Nanobody changes at the histidine-rich face of YjcQ

A histidine on one helix of YjcQ, a Lysinibacillus protein, lies under the CDR2 of the starting nanobody. All structures and effects described here come from computation, with no experiment behind them.

Target sequence: MNKETIEKRKDLRMHLLIHLYEHYFKNKDKARYLRMKTEDIIADSETELAYKYLVDKGFVKNQSTSSITTLIITVDGIDFLESHILN

Starting nanobody: EVQLVESGGGLVQPGGSLRLSCAASGRTDSTLADGWFRQAPGKGRELVASILWRSSPTYYPDSVEGRFTISRDNAKRMVYLQMNSLRAEDTAVYYCAALALEDDGLYSRYWGQGTQVTVSS

The predicted pose of the binder on its target:
């Protein structure tokens, strides 16, 4: 409810988006998707909310089963990071 | 596979400092991100610090920002959490965590066993 908590939620979203950006460009020869166990995505409620926001915003595309979640940064997410966050 | 062992927990007075260490072994060259989580009794697990491997940006929630610092020594395969200006509400079991690529192409989050930090006057 306070401004600091709101700002830190915004920061977490961007931290996770940068994470997927780095994965996307590091792993060209294998897979640009980050694949992980679904339970690891939801291990922390703030992290789960941050990923949901990024998906809803269109910066991340996901595909989830009960056991595996696949995540990839979108072109919109890349453009946003390169224009506003990364210099 | 990655194995993580925490150390450095203990009892400390409010306003004091502790440095937690996390020794990583195994296939640490496949690690994508490292972090510290904490869990107090009766509460959910909370991310308190995260550091990315490639560019080393860090993240902290507002509850610890300015007081906690995550760092990494890649040559020693160590991750650290420097905790300053400790408060009673920082009392928790602290876990280091790593997100690392397994042989089947999945990233899995690996957890240490945890180290107790108690802040009490």
């Amino acid at each position: 409810m306070n401004k600091e908590t709101i700002e830190k939620r915004k920061d977490l979203r961007m931290h996770l988006l940068i994470h997927l950006y780095e994965h996307y460009f590091k792993n060209k020869d294998k897979a640009r998707y980050l694949r992980m166990k679904t339970e690891d995505i939801i291990a922390d409620s703030e992290t789960e909310l941050a990923y949901k926001y990024l998906v809803d915003k269109g910066f991340v595309k996901n595909q989830s089963t009960s056991s595996i979640t696949t995540l990839i940064i979108t072109v919109d997410g890349i453009d946003f990071l390169e224009s506003h966050i990364l210099n | 596979e990655v194995q993580l062992v925490e150390s450095g927990g203990g009892l400390v007075q409010p306003g004091g400092s502790l440095r937690l260490s996390c020794a990583a072994s195994g296939r640490t060259d496949s690690t994508l991100a490292d972090g510290w989580f904490r869990q107090a009794p009766g509460k959910g697990r909370e991310l308190v610090a995260s550091i990315l491997w490639r560019s080393s940006p860090t993240y902290y929630p507002d509850s610890v920002e300015g007081r906690f610092t995550i760092s990494r020594d890649n040559a020693k395969r160590m991750v650290y959490l420097q905790m300053n200006s400790l408060r009673a509400e920082d009392t928790a079991v602290y876990y280091c965590a790593a997100l690392a690529l397994e042989d089947d192409g999945l990233y899995s989050r690996y957890w240490g066993q945890g180290t107790q930090v108690t802040v009490s006057s």

Numbering is sequential along each chain, with no antibody scheme applied. The histidine is target H15, and it shares a face with K8, D11, L12, I18, H19, E22 and H23. CDR3 meets a nearby target strand at L34 and R35. Every change is made in the binder.

Candidate 1 is Y59F+R109L. In CDR2, Y59 rests on target D11, L12 and H15, while R109 in CDR3 only grazes target D40. The pair scores below the starting design. No reliable pose emerges, and the loss cannot be assigned to either change.

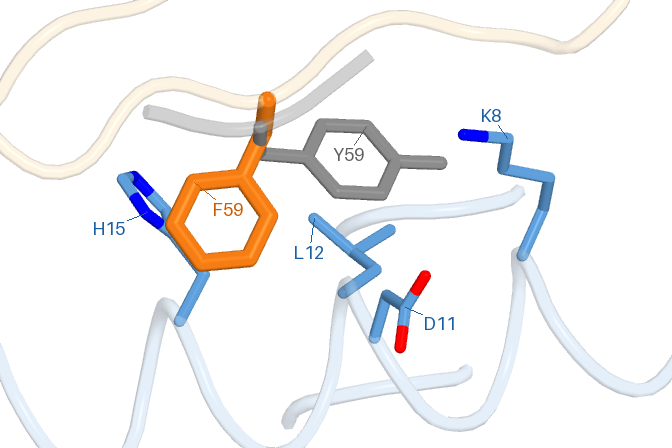
Y59F beside target K8, D11, L12 and H15, with the old side chain gray, the new one orange and target residues blue. Only one of the repeated predictions is pictured each time, with dashes for its possible hydrogen bonds; the text follows the consensus of the predictions, so the two can differ.

Candidate 2 is T31Y+S50L. T31 in CDR1 has no lasting target contact, whereas S50 in CDR2 lies against target H15 and hydrogen-bonds to it. Predicted binding is weaker, and the binder's placement becomes uncertain. Leucine cannot make that hydrogen bond, though T31Y may also contribute.

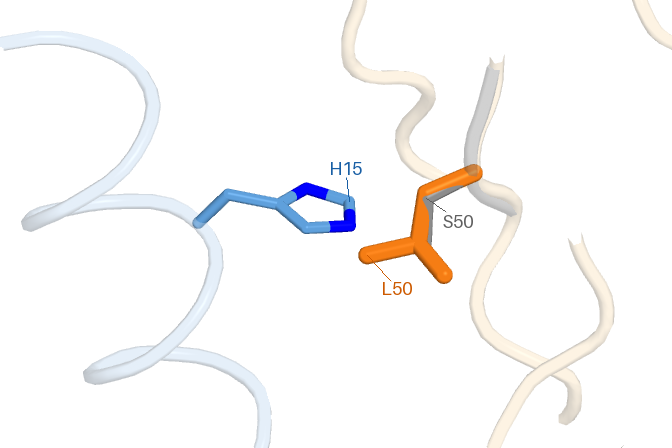
S50L near target H15, laid onto the earlier pose.

Candidate 3, S50G, removes the serine side chain that bonds to target H15. It underperforms in silico and has no dependable pose. Glycine adds no bulk, so the lost hydroxyl or a looser backbone is the likely cause.

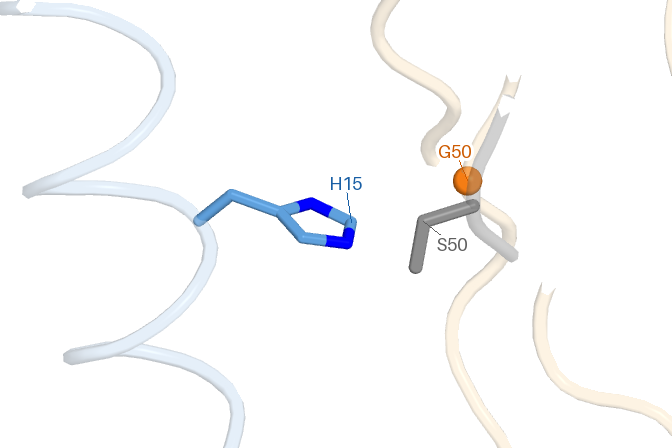
S50G near target H15, laid onto the earlier pose.

Candidate 4, S50Y+L106N, replaces the same partner of target H15 along with a CDR3 leucine that leans on target R35. It is a poorer predicted binder, with no settled placement. Tyrosine may be too large here and asparagine too polar, but their effects are not separated.

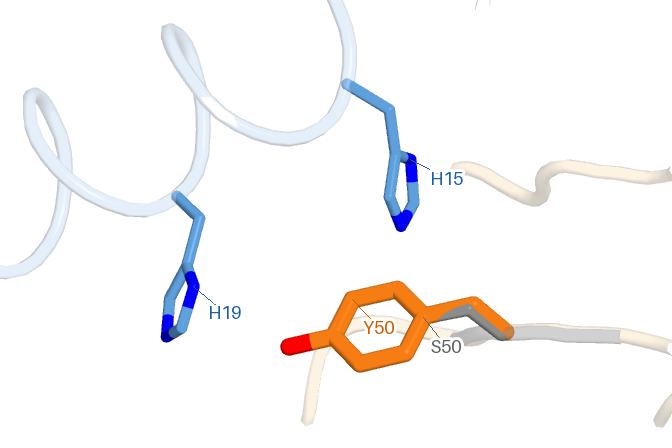
S50Y near target H15 and H19, laid onto the earlier pose.

Candidate 5, R109P, changes the CDR3 arginine that brushes target D40. This is expected to reduce affinity, and the docking is no longer trustworthy. Losing a positive charge near an aspartate could matter, as could proline's constraint on the backbone.

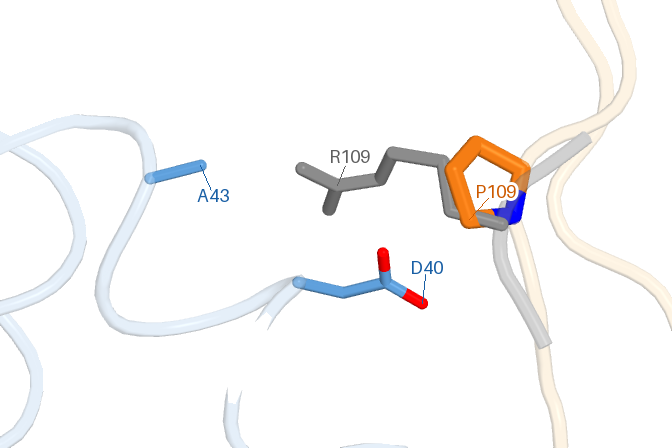
R109P with target D40 and A43.

Candidate 6, Y59K, replaces the ring lying across target D11, L12 and H15. It scores below the starting design and yields no clear pose. Lysine could in principle pair with D11, but it probably cannot cover this surface as a flat ring does.

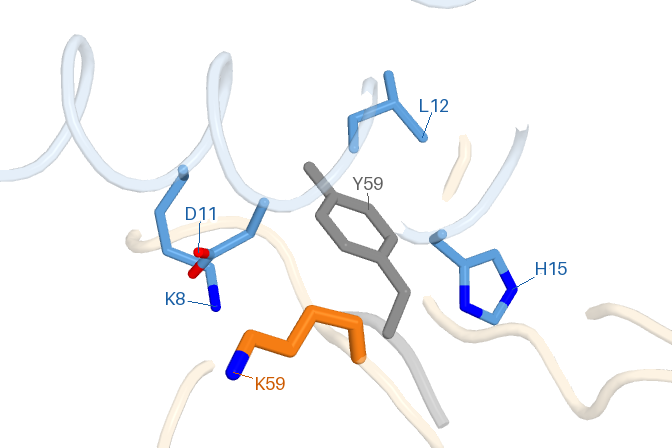
Y59K with target K8, D11, L12 and H15, laid onto the earlier pose.

Candidate 7, R109K, keeps a positive charge where arginine lightly meets target D40. Predicted binding is weaker, and the pose is unresolved. Charge alone seems insufficient, although so faint an original contact explains little.

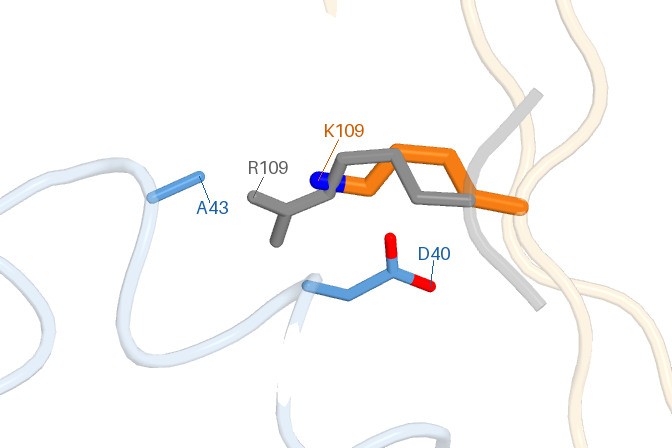
R109K with target D40 and A43.

Candidate 8, Y59D, puts a short acid in place of the tyrosine on target D11, L12 and H15. The result is a poorer predicted binder that cannot be placed with confidence. Aspartate gives up the ring's surface and may be repelled by D11.

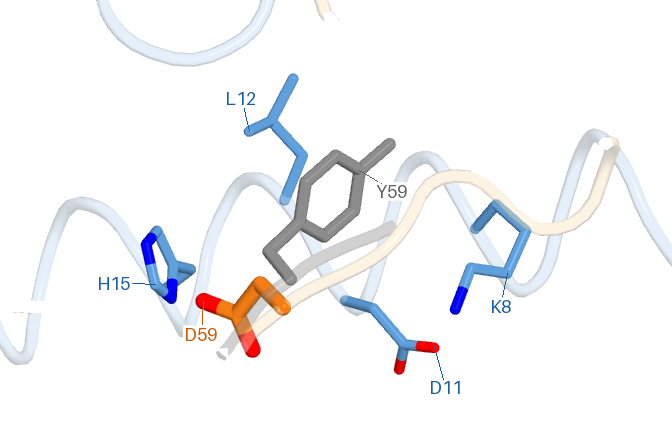
Y59D with target K8, D11, L12 and H15, laid onto the earlier pose.

Candidate 9, L32E, alters a CDR1 leucine that makes no consistent target contact. It scores far above the starting design and becomes the best design so far. The glutamate hydrogen-bonds to target H19 and H23, and can form a salt bridge with target K26. Elsewhere, binder F37 and R45 reach target A43, and binder Y59 extends to target K8. The carboxylate probably anchors a previously unused position among these polar side chains.

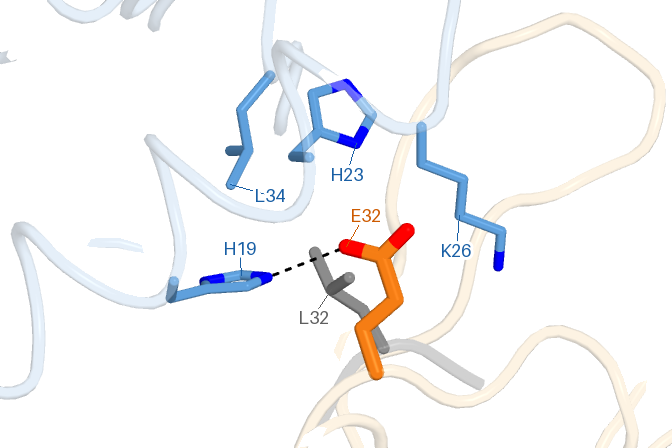
L32E with target H19, H23, K26 and L34.

Candidate 10, S108L, is built on the L32E design and replaces a CDR3 serine that skims target D40. It scores about level with that design and is not kept. The leucine settles against target K37, but this contact apparently adds little.

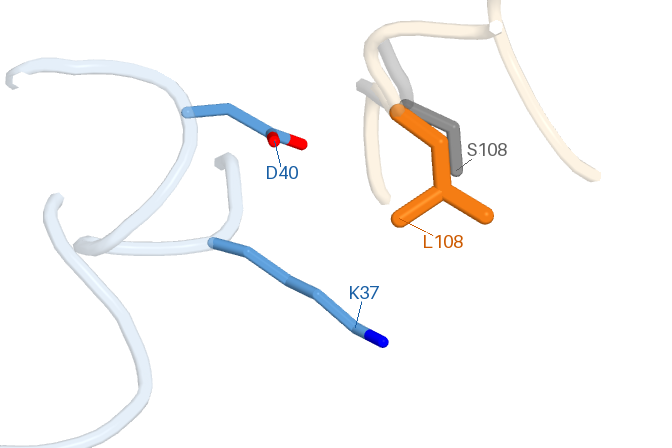
S108L with target K37 and D40.

Candidate 11 is R109Q. In the best design so far, R109 hydrogen-bonds with target D40 and lies against both D40 and A43. The change is expected to reduce affinity. Glutamine hardly reaches D40, and the binder shifts: its E32 loses the bonds to target H19 and H23, while its K43 and E46 come near target E4. Arginine therefore seems to help hold the overall orientation.

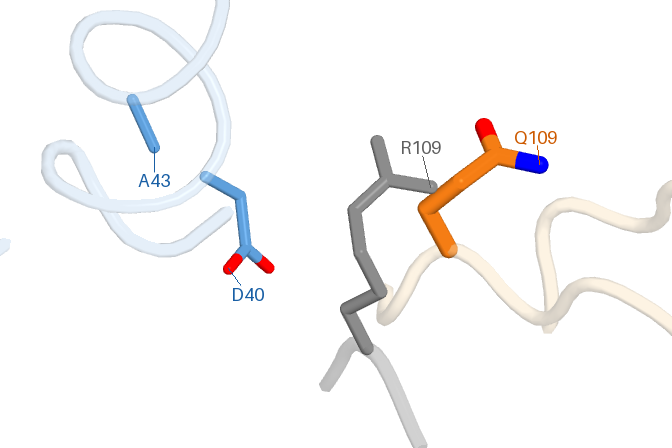
R109Q with target D40 and A43.

Candidate 12, P57R, changes a CDR2 proline that is only just in contact with target H15 and I18. It outperforms the L32E design in silico and is carried forward. The arginine rests on I18 and shows no salt bridge, so the gain plausibly comes from its long aliphatic stem reaching a hydrophobic side chain.

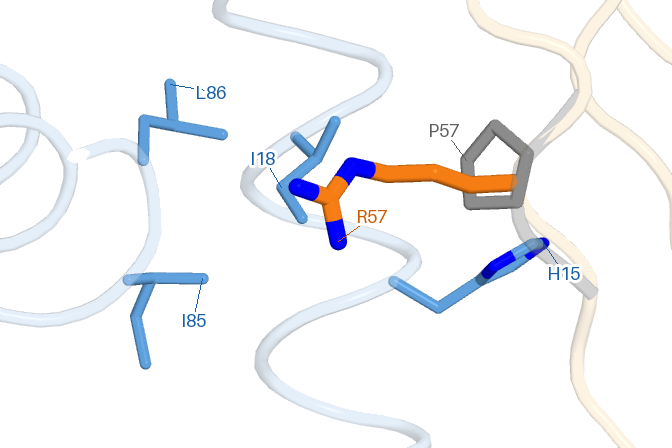
P57R with target H15, I18, I85 and L86.

Candidate 13 applies Y59D to the L32E+P57R design, where the tyrosine spans target K8, D11, L12 and H15. Predicted binding is much weaker. Aspartate retains only L12 and H15. Binder R57 moves onto H15, but binder R45 and W111 lose target A43, and binder Y107 loses target M36. The broad ring appears to steady the interface well beyond its own patch.

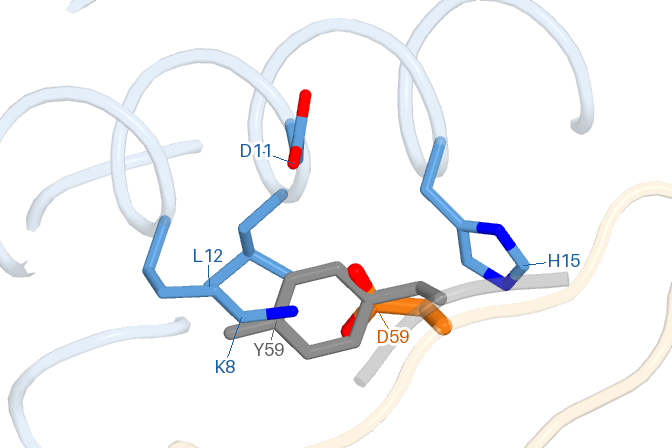
Y59D with target K8, D11, L12 and H15.

Candidate 14, L52R, replaces the CDR2 leucine nestled against target H15, I18 and H19. It scores far below the best design so far, and no credible pose remains. A long, charged side chain is probably hard to accommodate where a compact hydrophobic one fits.

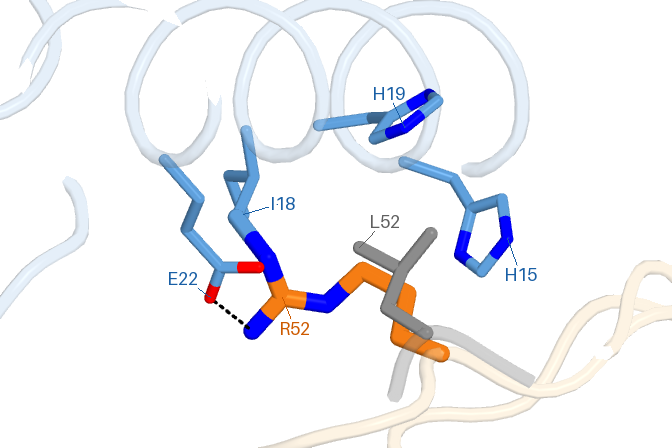
L52R with target H15, I18, H19 and E22.

Candidate 15, E32Y, exchanges the glutamate that bonds to target H19 and H23 and pairs with target K26. It is a poorer predicted binder. Tyrosine merely leans on K26 and the pose moves, with binder F37 and R45 losing their hold around target A43. New contacts, including a salt bridge from binder R57 to target D11, do not compensate. This supports a specific role for the carboxylate.

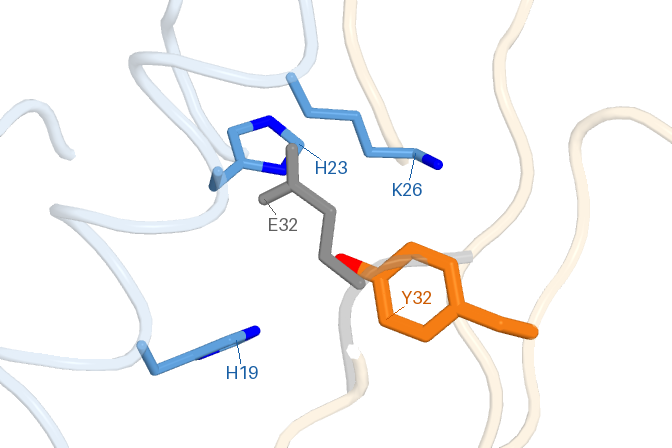
E32Y with target H19, H23 and K26, the old binder laid onto the new pose.

Candidate 16, S50R, changes the serine that still hydrogen-bonds to target H15. It is expected to reduce affinity sharply, and the binder finds no convincing position. Together with the glycine result, this suggests that the spot needs both small size and a hydrogen-bonding group.

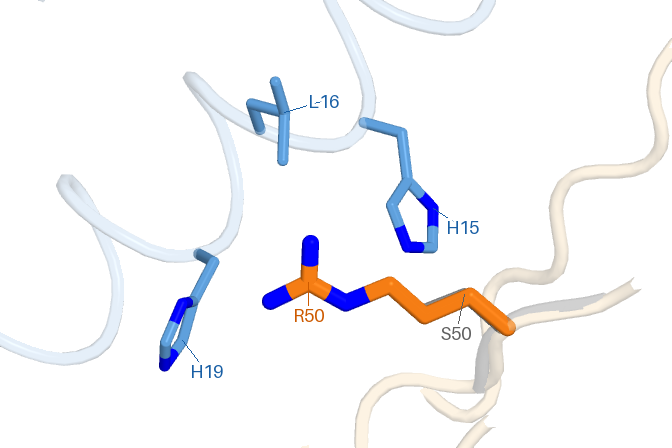
S50R with target H15, L16 and H19.

Candidate 17, E102Y+L106V, makes both its changes in CDR3. E102 has no stable target contact, and L106 sits on target R35, M36 and I68. Predicted binding is stronger, and this becomes the best design so far. Valine keeps the leucine's partners, and Y102 lies against target K37. Binder S108 also meets K37 and binder Y107 gains a backbone hydrogen bond to it, while binder F37 and R45 let go of target A43. Closer pairing with the strand may explain the gain, but neither change is tested alone.

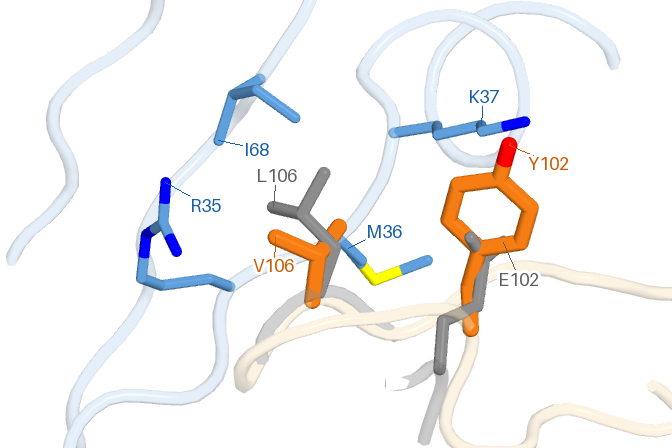
E102Y+L106V with target R35, M36, K37 and I68.

Candidate 18 is R54D+Y59L, both in CDR2. R54 lies against target E22 and K26, close to the lysine's like charge, and Y59 covers target K8, D11, L12 and H15. The pair underperforms the best design so far in silico. D54 trades one like-charge neighbour for another, E22, and L59 no longer reaches K8. Binder D62 also loses its hydrogen bond to target T5 and approaches the acidic target E4. Either change could be responsible.

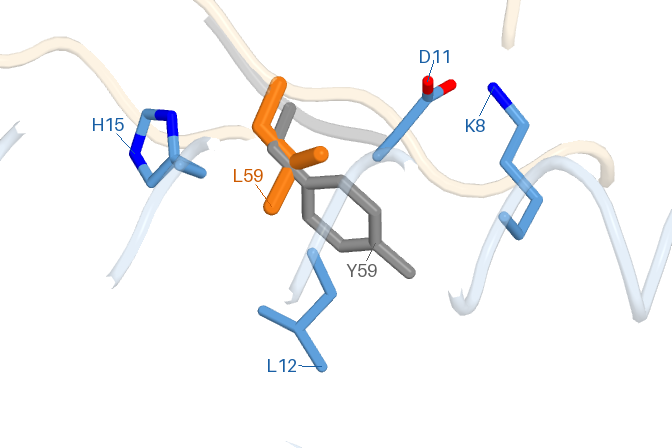
Y59L with target K8, D11, L12 and H15.

The best design overall is candidate 17, which carries L32E+P57R+E102Y+L106V. It is a far better predicted binder than the start, and its interface is modelled with confidence.

Final nanobody: EVQLVESGGGLVQPGGSLRLSCAASGRTDSTEADGWFRQAPGKGRELVASILWRSSRTYYPDSVEGRFTISRDNAKRMVYLQMNSLRAEDTAVYYCAALALYDDGVYSRYWGQGTQVTVSS

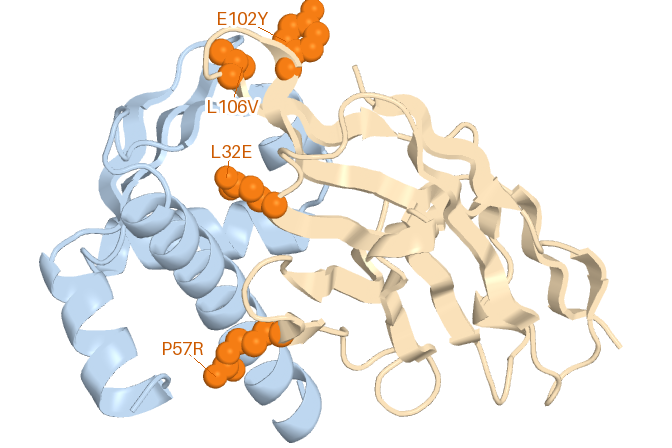
The final complex, with the target pale blue, the binder pale orange and side chains that differ from the start as orange spheres.

On the histidine-bearing helix, the predictions favor an acid at binder position 32 facing target H19, H23 and K26, the source of the largest gain. Around target H15 they favor a small hydroxyl at binder 50, a compact hydrophobic side chain at 52 and a broad tyrosine ring at 59. Arginine at binder 57 adds contact with target I18.

Along the target strand, the predictions favor the CDR3 in which Y107 pairs its backbone with target R35 and K37, flanked by Y102 and V106, which are supported only as a pair. Arginine is preferred at binder 109, beside target D40, where even lysine falls short. The changes to avoid are glycine or bulk at binder 50, arginine at 52, a charged residue at 59 and loss of the acid at 32.